# Two helices against an acyl-CoA thioester hydrolase

The surface covered here is a shallow, mostly helical patch on an acyl-CoA thioester hydrolase, an enzyme of the class that cleaves the thioester bond of acyl-CoA. The chain shown may be only one domain of the protein. The binder is a small helical protein of 94 residues.

Target sequence: MTFTYQVLVRWSDIDSYDHVNNVRYFDYLQEARIAFLSQLMDTTGDYFARYPCVLVSQTVDYLRPILLRHPPYDVDVWVQSVGTTSYTLGSRIVDRSGESEDVYAKAESVIVAVDGRTHAKRVLGDVERAALVQQVAAT

Starting binder sequence: SSIARRTYNREMIEEYLRRLKEKYKKMSDDPDAVIAFFAIVGLEILLRLGLRNSRNLDRLEDALSELRRRYGDLPFEEQEEKFIEMMERIVAAN

A model of the two together, with the target as the first chain:
Amino acid sequence: MTFTYQVLVRWSDIDSYDHVNNVRYFDYLQEARIAFLSQLMDTTGDYFARYPCVLVSQTVDYLRPILLRHPPYDVDVWVQSVGTTSYTLGSRIVDRSGESEDVYAKAESVIVAVDGRTHAKRVLGDVERAALVQQVAAT
Amino acid sequence: SSIARRTYNREMIEEYLRRLKEKYKKMSDDPDAVIAFFAIVGLEILLRLGLRNSRNLDRLEDALSELRRRYGDLPFEEQEEKFIEMMERIVAAN
């Protein structure tokens, strides 16, 4: 099962070359990641209060420049792998407004589970792991 | 009545569990794999009943911890019975 989040490019995201500044790709990926994790298990609660986690590494391949336009771009998010204390999300920014998909960026994000009070690394809870694993099987 | 409701809830939980056993297949006798299977079943049941919220996720986490700690050495079928009882209590609390 692939999750898709729509991102609207804002006028303020555009640099002097009429492209979205590369720094803003991280914002789009973050919004999509938050939405993905939030809908994963609890439609009414704060996922991050229940399952505190931090992004510890992210790589982004910038394939095509994002331009200001309507309609929005899509960000696909999925779970690539699940470890003991961490998991890796895959994502890509795509344009589906035409006949085919145009891929603008690909990313991998490593997320580590932490204790909300001490910020020490923690083992993924059984429910947390199960929810993440279900997203791998769905894809 | 309260008895009729509990009977309905149990039958519903058993039916979802049966369907998910067929779909996901038990992969091994490893206790961690068994707990992972029941975690998946619990999440699917709560989703289908519209009960997947923060409080019920806490209840599910507590149930899985108890299952592992108290019943993890039992045969799968006995763990399954305990899990069904735990899920019944979670559903009944709503």

The target offers two neighboring areas. One holds L40, M41 and R50 in helices, with D42 and Y51 in loops. The other is a helical stretch that includes D126, V127, R129, A130, A131, V133 and Q134, with G125 in the loop before it. Greasy side chains and small alanines are thus mixed with charges of both signs.

In the starting model, the binder's helix 2 laid I35, I40 and L43 along the second area. Its helix 3 set L57 against M41 and R50, L60 against V127, and paired D58 with R50 and R68 with D126. Structures and effects alike are computed, not measured: each effect reported below rests on how a structure prediction model scored the interface.

## The loop at position 52 and the face of helix 3

The first candidate carried two swaps, R to F at position 52 and L to N at position 57. The binder's R52, in a loop, had hydrogen-bonded to the backbone of the target's L40 and lain against M41; L57 had rested on M41 and R50. The swaps were together predicted to destabilize the complex severely, and the starting design remained the incumbent. Neither new side chain was placed reliably, so the contacts cannot settle the cause. N offers M41 much less greasy surface than L, which may have contributed.

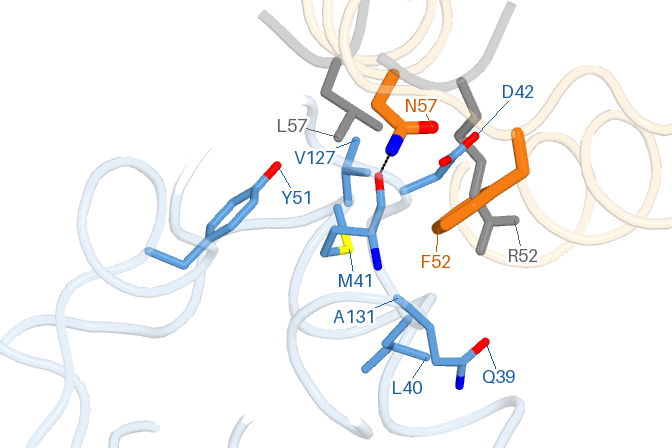
R52F and L57N near the target's L40, M41 and V127, with the old side chains in gray, the new ones in orange and the target's residues in blue. In every panel, a dashed line is a polar contact in that particular model; the description keeps to bonds found in a majority of the models.

The next candidate put Y at two helix 3 positions, replacing L57 and E61. E61 had hydrogen-bonded to the backbone of the target's V127 and packed against that residue. Computed binding went down sharply, and the incumbent stood. The model gave no trustworthy placement for either ring; two bulky aromatics may simply have been too large for the space.

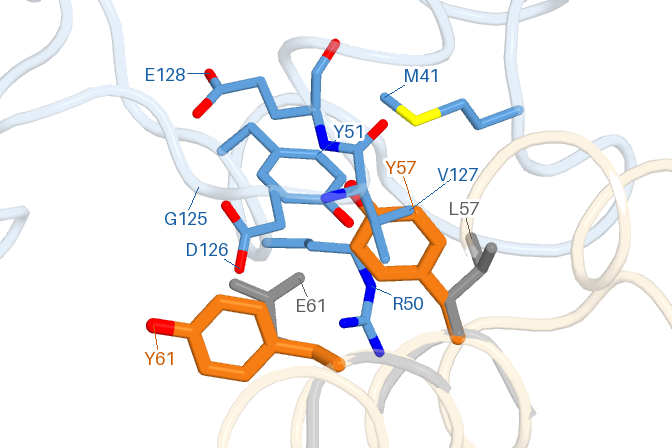
L57Y and E61Y, laid onto the earlier design's pose, near the target's M41, R50, D126 and V127.

A single swap followed, R to Y at position 52, again replacing the side chain that reached L40 and M41. The predicted effect was negative, and R52 was kept. The new Y could not be positioned with confidence, so the contacts leave this result unexplained.

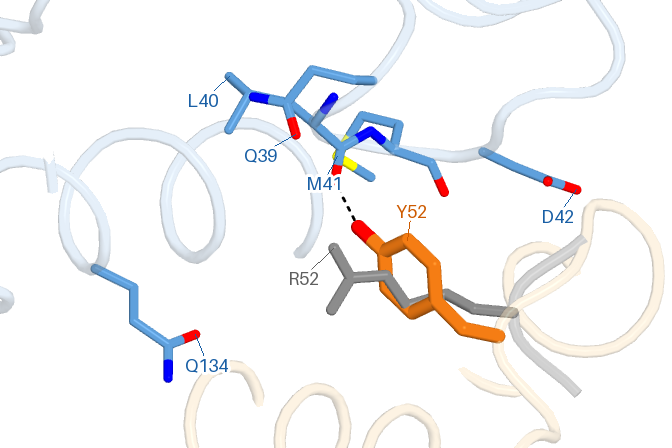
R52Y near the target's L40, M41 and D42.

Position 52 then changed from R to M, together with E to N at position 61. This pair was expected to hurt binding, and the incumbent was retained. Neither replacement had a dependable pose. N is shorter than E, so it may have reached V127 less well, but the two swaps cannot be separated.

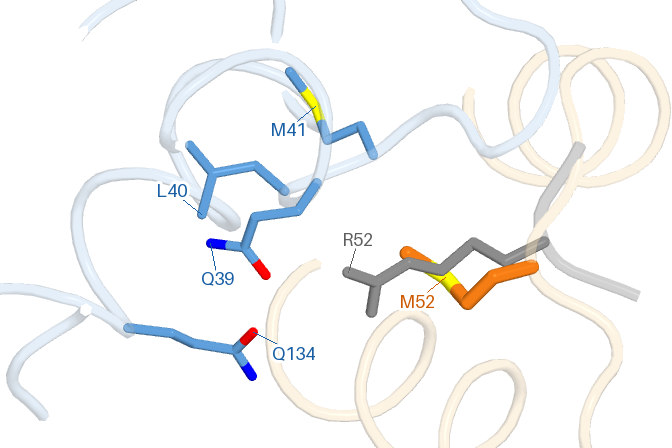
R52M near the target's L40, M41 and Q134.

## Between helix 2 and helix 3

Attention passed to helix 2, with E to Y at position 44 and L to K at position 47. E44 had hydrogen-bonded to the target's Q134, while L47 had no lasting contact. Predicted binding was stronger, and both swaps were carried forward into a new incumbent. Yet Y44 held no steady contact, K47 only came near D42, and the S54 side chain lost its hydrogen bond to R50. The listed contacts do not explain the gain.

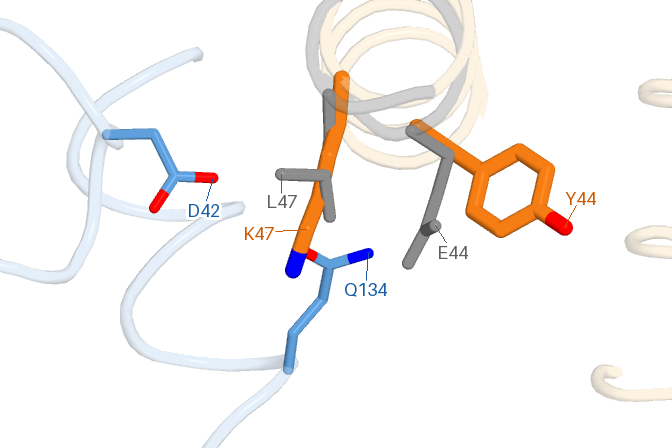
E44Y and L47K near the target's D42 and Q134.

On helix 3, R became K at position 55, where the old side chain had no steady contact with the target. Computed binding was essentially unchanged, and R55 stayed. K55 touched nothing steadily either, which fits a position lying outside the interface.

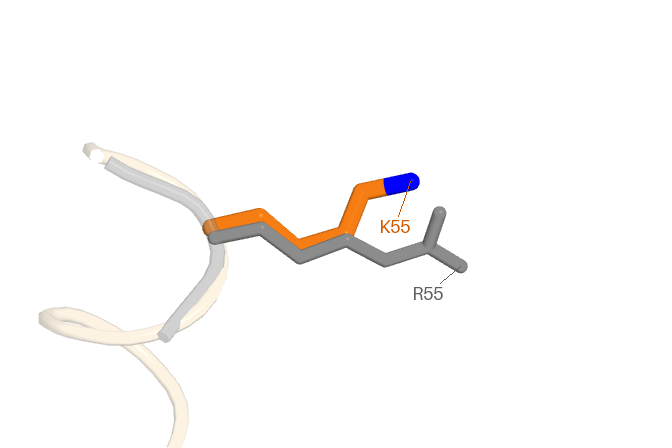
R55K, with no target residue close enough to be drawn.

Two larger aromatics came next on helix 2: A to Y at position 39 and L to F at position 43. A39 had made only slight contact with the target's D126 and A130, whereas L43 had packed on V127, A130 and A131. The pair was predicted to weaken the complex greatly, so neither swap was kept. No reliable pose emerged. The added bulk may have crowded this closely packed surface, though the blame cannot be divided.

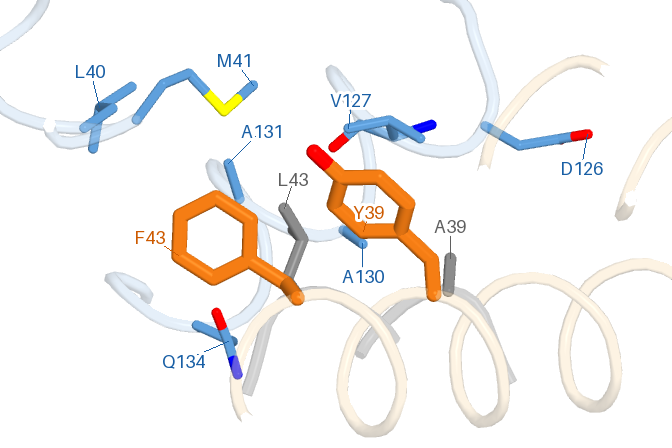
A39Y and L43F, laid onto the earlier design's pose, near the target's D126, V127, A130 and A131.

At position 60, L gave way to M. The old side chain had packed on the target's V127. The predicted effect was neutral, and L60 was retained. M60 still packed on V127, and E61 gained a hydrogen bond to the backbone of E128. The two side chains are both hydrophobic and similar in size, a likely reason for the even result.

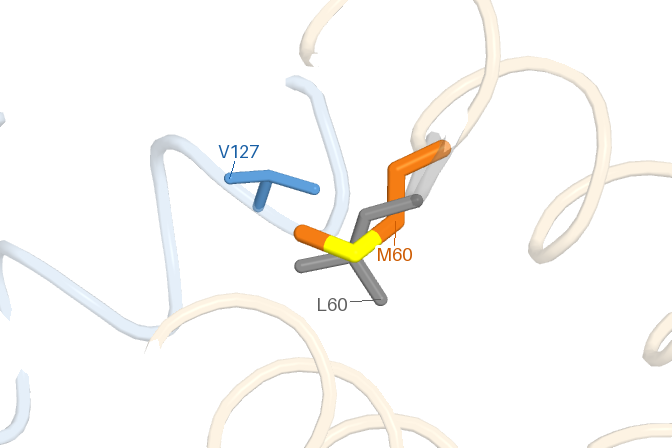
L60M against the target's V127.

Another candidate joined S to A at position 54 with E to D at position 61. The backbone of S54 had hydrogen-bonded to the target's R50, and E61 had packed on V127. The combination was expected to hurt, and the incumbent held. A54 made only slight contact with T43 and R50; D61 still packed on V127, but I40 lost its packing on Q134. D is shorter than E with the same charge, so reduced reach may have mattered.

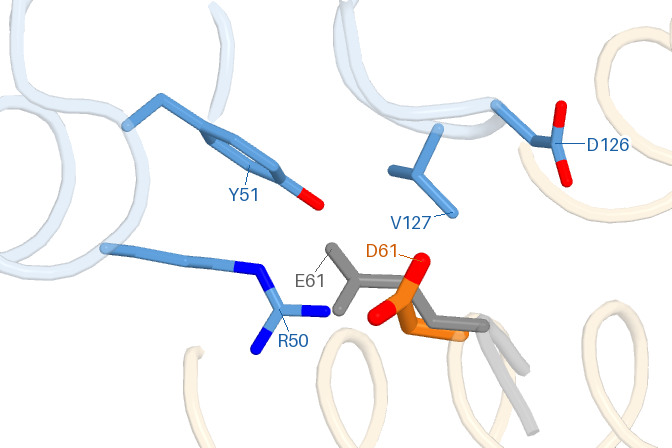
E61D near the target's R50, Y51, D126 and V127.

## Around A130 and D126

Helix 2 was altered again, with A to L at position 36. The small A36 had only grazed the target's A130. This swap was predicted to stabilize the complex, and L36 joined the incumbent. It packed on R129, A130 and V133, so the larger hydrophobic side chain probably helped by covering more of the surface.

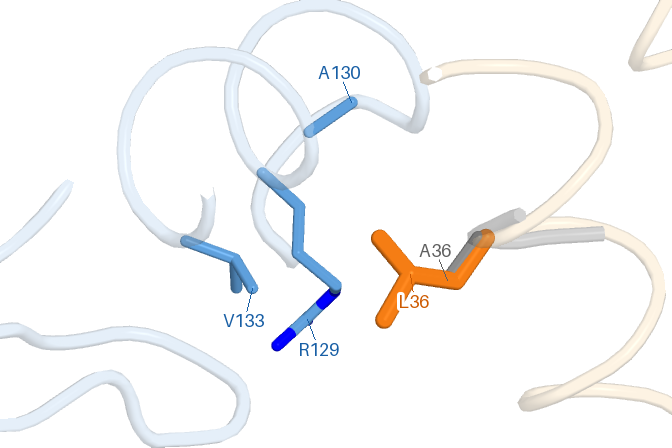
A36L against the target's R129, A130 and V133.

Position 61 was now tested alone, E to Y. In this incumbent, E61 hydrogen-bonded to the target's Y51 and to the backbone of D126 and V127, and packed on V127, although its negative charge sat close to that of D126. Computed binding went down by a large margin, and E61 was kept. Y61 had no trustworthy pose; its bulky ring may suit this spot poorly.

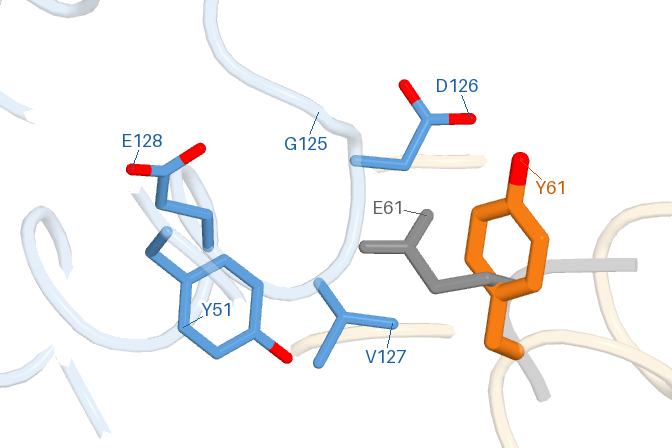
E61Y near the target's Y51, D126, V127 and E128.

E to H at position 61 was then combined with S to A at position 54. S54 had hydrogen-bonded to the target's D46 and R50 through its side chain, and to R50 through its backbone as well. Predicted binding was weaker, and neither swap was adopted. H61 merely grazed V127, A54 did little more at R50, and L64 lost its packing on D126. The loss of polar contacts is a plausible cause, shared between two positions.

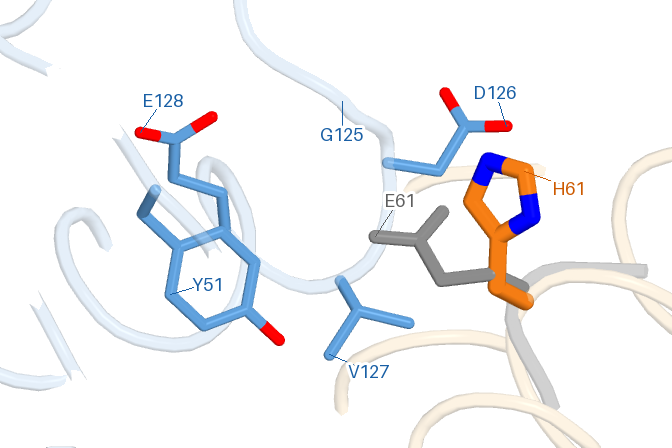
E61H near the target's Y51, D126 and V127.

## Both helices against R50 and V127

Q replaced both L43 and D58 in the following candidate. L43 had packed on the target's V127, A130 and A131, and D58 had formed a salt bridge with R50. The pair was predicted to destabilize the complex, and the incumbent was unchanged. Q43 hydrogen-bonded to the backbone of V127 and packed there, while Q58 hydrogen-bonded to R50. E61 gained contacts, but L36, I40 and R52 each lost one. Replacing a charged partner of R50 with a neutral one may have cost more than the new hydrogen bonds returned.

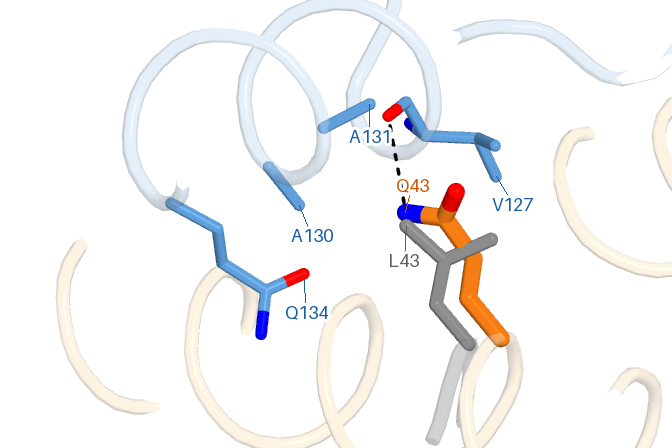
L43Q near the target's V127, A130, A131 and Q134.

Position 58 next went from D to E, alongside E to S at position 61. The old side chains were the salt-bridge partner of the target's R50 and the hydrogen-bonding residue beside D126 and V127. The predicted effect was negative, and both originals stayed. E58 had no steady contact, S61 only brushed V127, and S54 gained packing on R50. Losing the charge pair with R50 probably hurt, as may the short S61.

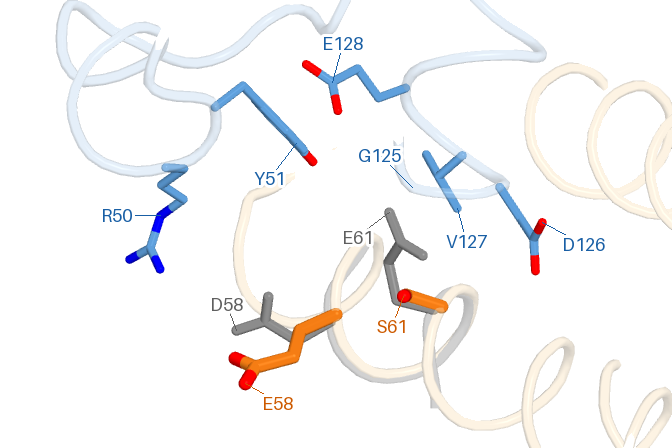
D58E and E61S near the target's R50, Y51, D126 and V127.

A further candidate paired R to Y at position 52 with E to Q at position 61. R52 now formed a salt bridge with the target's D42, and E61 kept its hydrogen bonds beside the like-charged D126. Computed binding went up, and both swaps entered the incumbent. Y52 hydrogen-bonded to the backbone of L40. Q61 kept its bonds to the backbone of D126 and V127 and added one to the D126 side chain. Elsewhere, K47 gained a hydrogen bond to Q134 and L57 gained packing on V127, while L36 and L43 each lost a contact. Q is about as long as E but uncharged, which likely eased the repulsion at D126; the share due to Y52 is unknown.

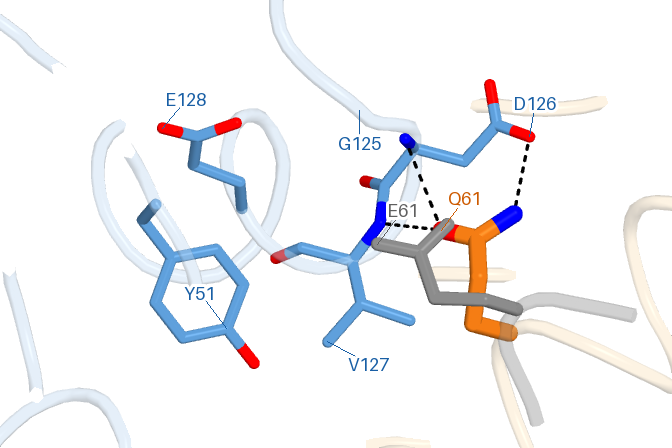
E61Q near the target's Y51, D126, V127 and E128.

L to M at position 43 was then tried with S to Y at position 54. L43 had packed on the target's A130, A131 and Q134, and the backbone of S54 had hydrogen-bonded to D42. This pair was expected to weaken binding, and the incumbent kept L43 and S54. M43 still packed on V127, A130 and A131, and Y54 packed on R50. The backbone bond to D42 was gone, however, as were I40's packing on A130 and K47's bond to Q134. The bulk of Y54 may have disturbed its surroundings, but the swaps were not tested apart.

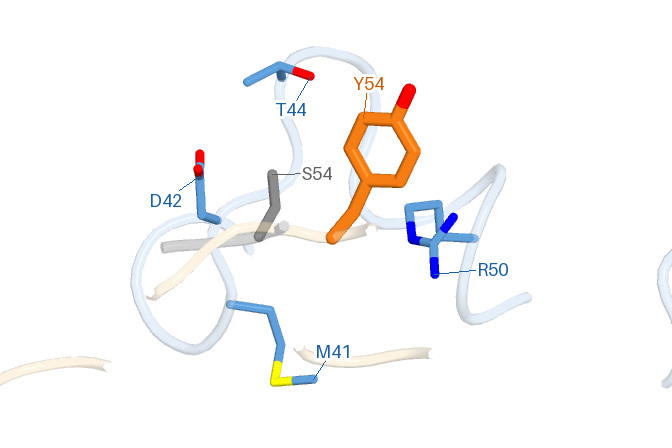
S54Y near the target's M41, D42 and R50.

## The assembled interface

The overall best design was therefore the incumbent carrying L36, Y44, K47, Y52 and Q61. Its predicted binding was far stronger than that of the starting design, and its modelled interface was confident.

Final binder sequence: SSIARRTYNREMIEEYLRRLKEKYKKMSDDPDAVILFFAIVGLYILKRLGLYNSRNLDRLQDALSELRRRYGDLPFEEQEEKFIEMMERIVAAN

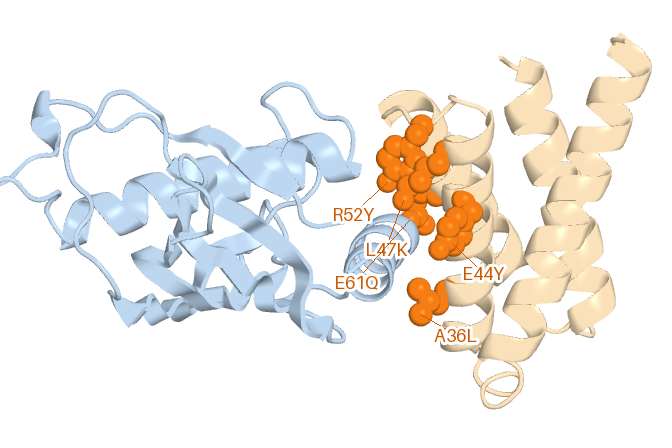
The whole final complex, with the target in pale blue, the binder in pale orange and the side chains that differ from the start shown as orange spheres.

## What this target wants from a binder

Along the target's A130 and its neighbors, the predictions favor hydrophobic side chains from helix 2. L36 is the clearest case, since it was tested alone. L43 also appears well suited: F, Q and M all came with poorer predictions, though always beside a second swap. I35 and I40 pack here too, but were never varied.

On helix 3, a hydrophobic residue is favored at position 60, where L and M were equivalent. L57 probably belongs to the same group, although N and Y were tried there only in pairs. D58 looks like the preferred partner for the target's R50, since Q and E both accompanied losses, again in pairs. R68 supplies the positive charge facing D126 and was never changed.

Position 61 seems to want a side chain that is long, polar and uncharged, able to reach the backbone of D126 and V127 without repelling D126. Q fits that description. Y is best avoided, having done badly even alone; D, N, H and S did poorly only in combination.

Position 52 depends on its setting: Y was unfavorable alone in the starting design, but part of a favorable pair later. S54 is safest left as it is, because A and Y both appeared in weaker pairs. Y44 and K47 are favored together, for reasons the contacts do not reveal. Overall, the predictions favor greasy contacts over the alanines, opposite charges at R50 and D126, and caution with bulky aromatics on the helix faces that meet the target.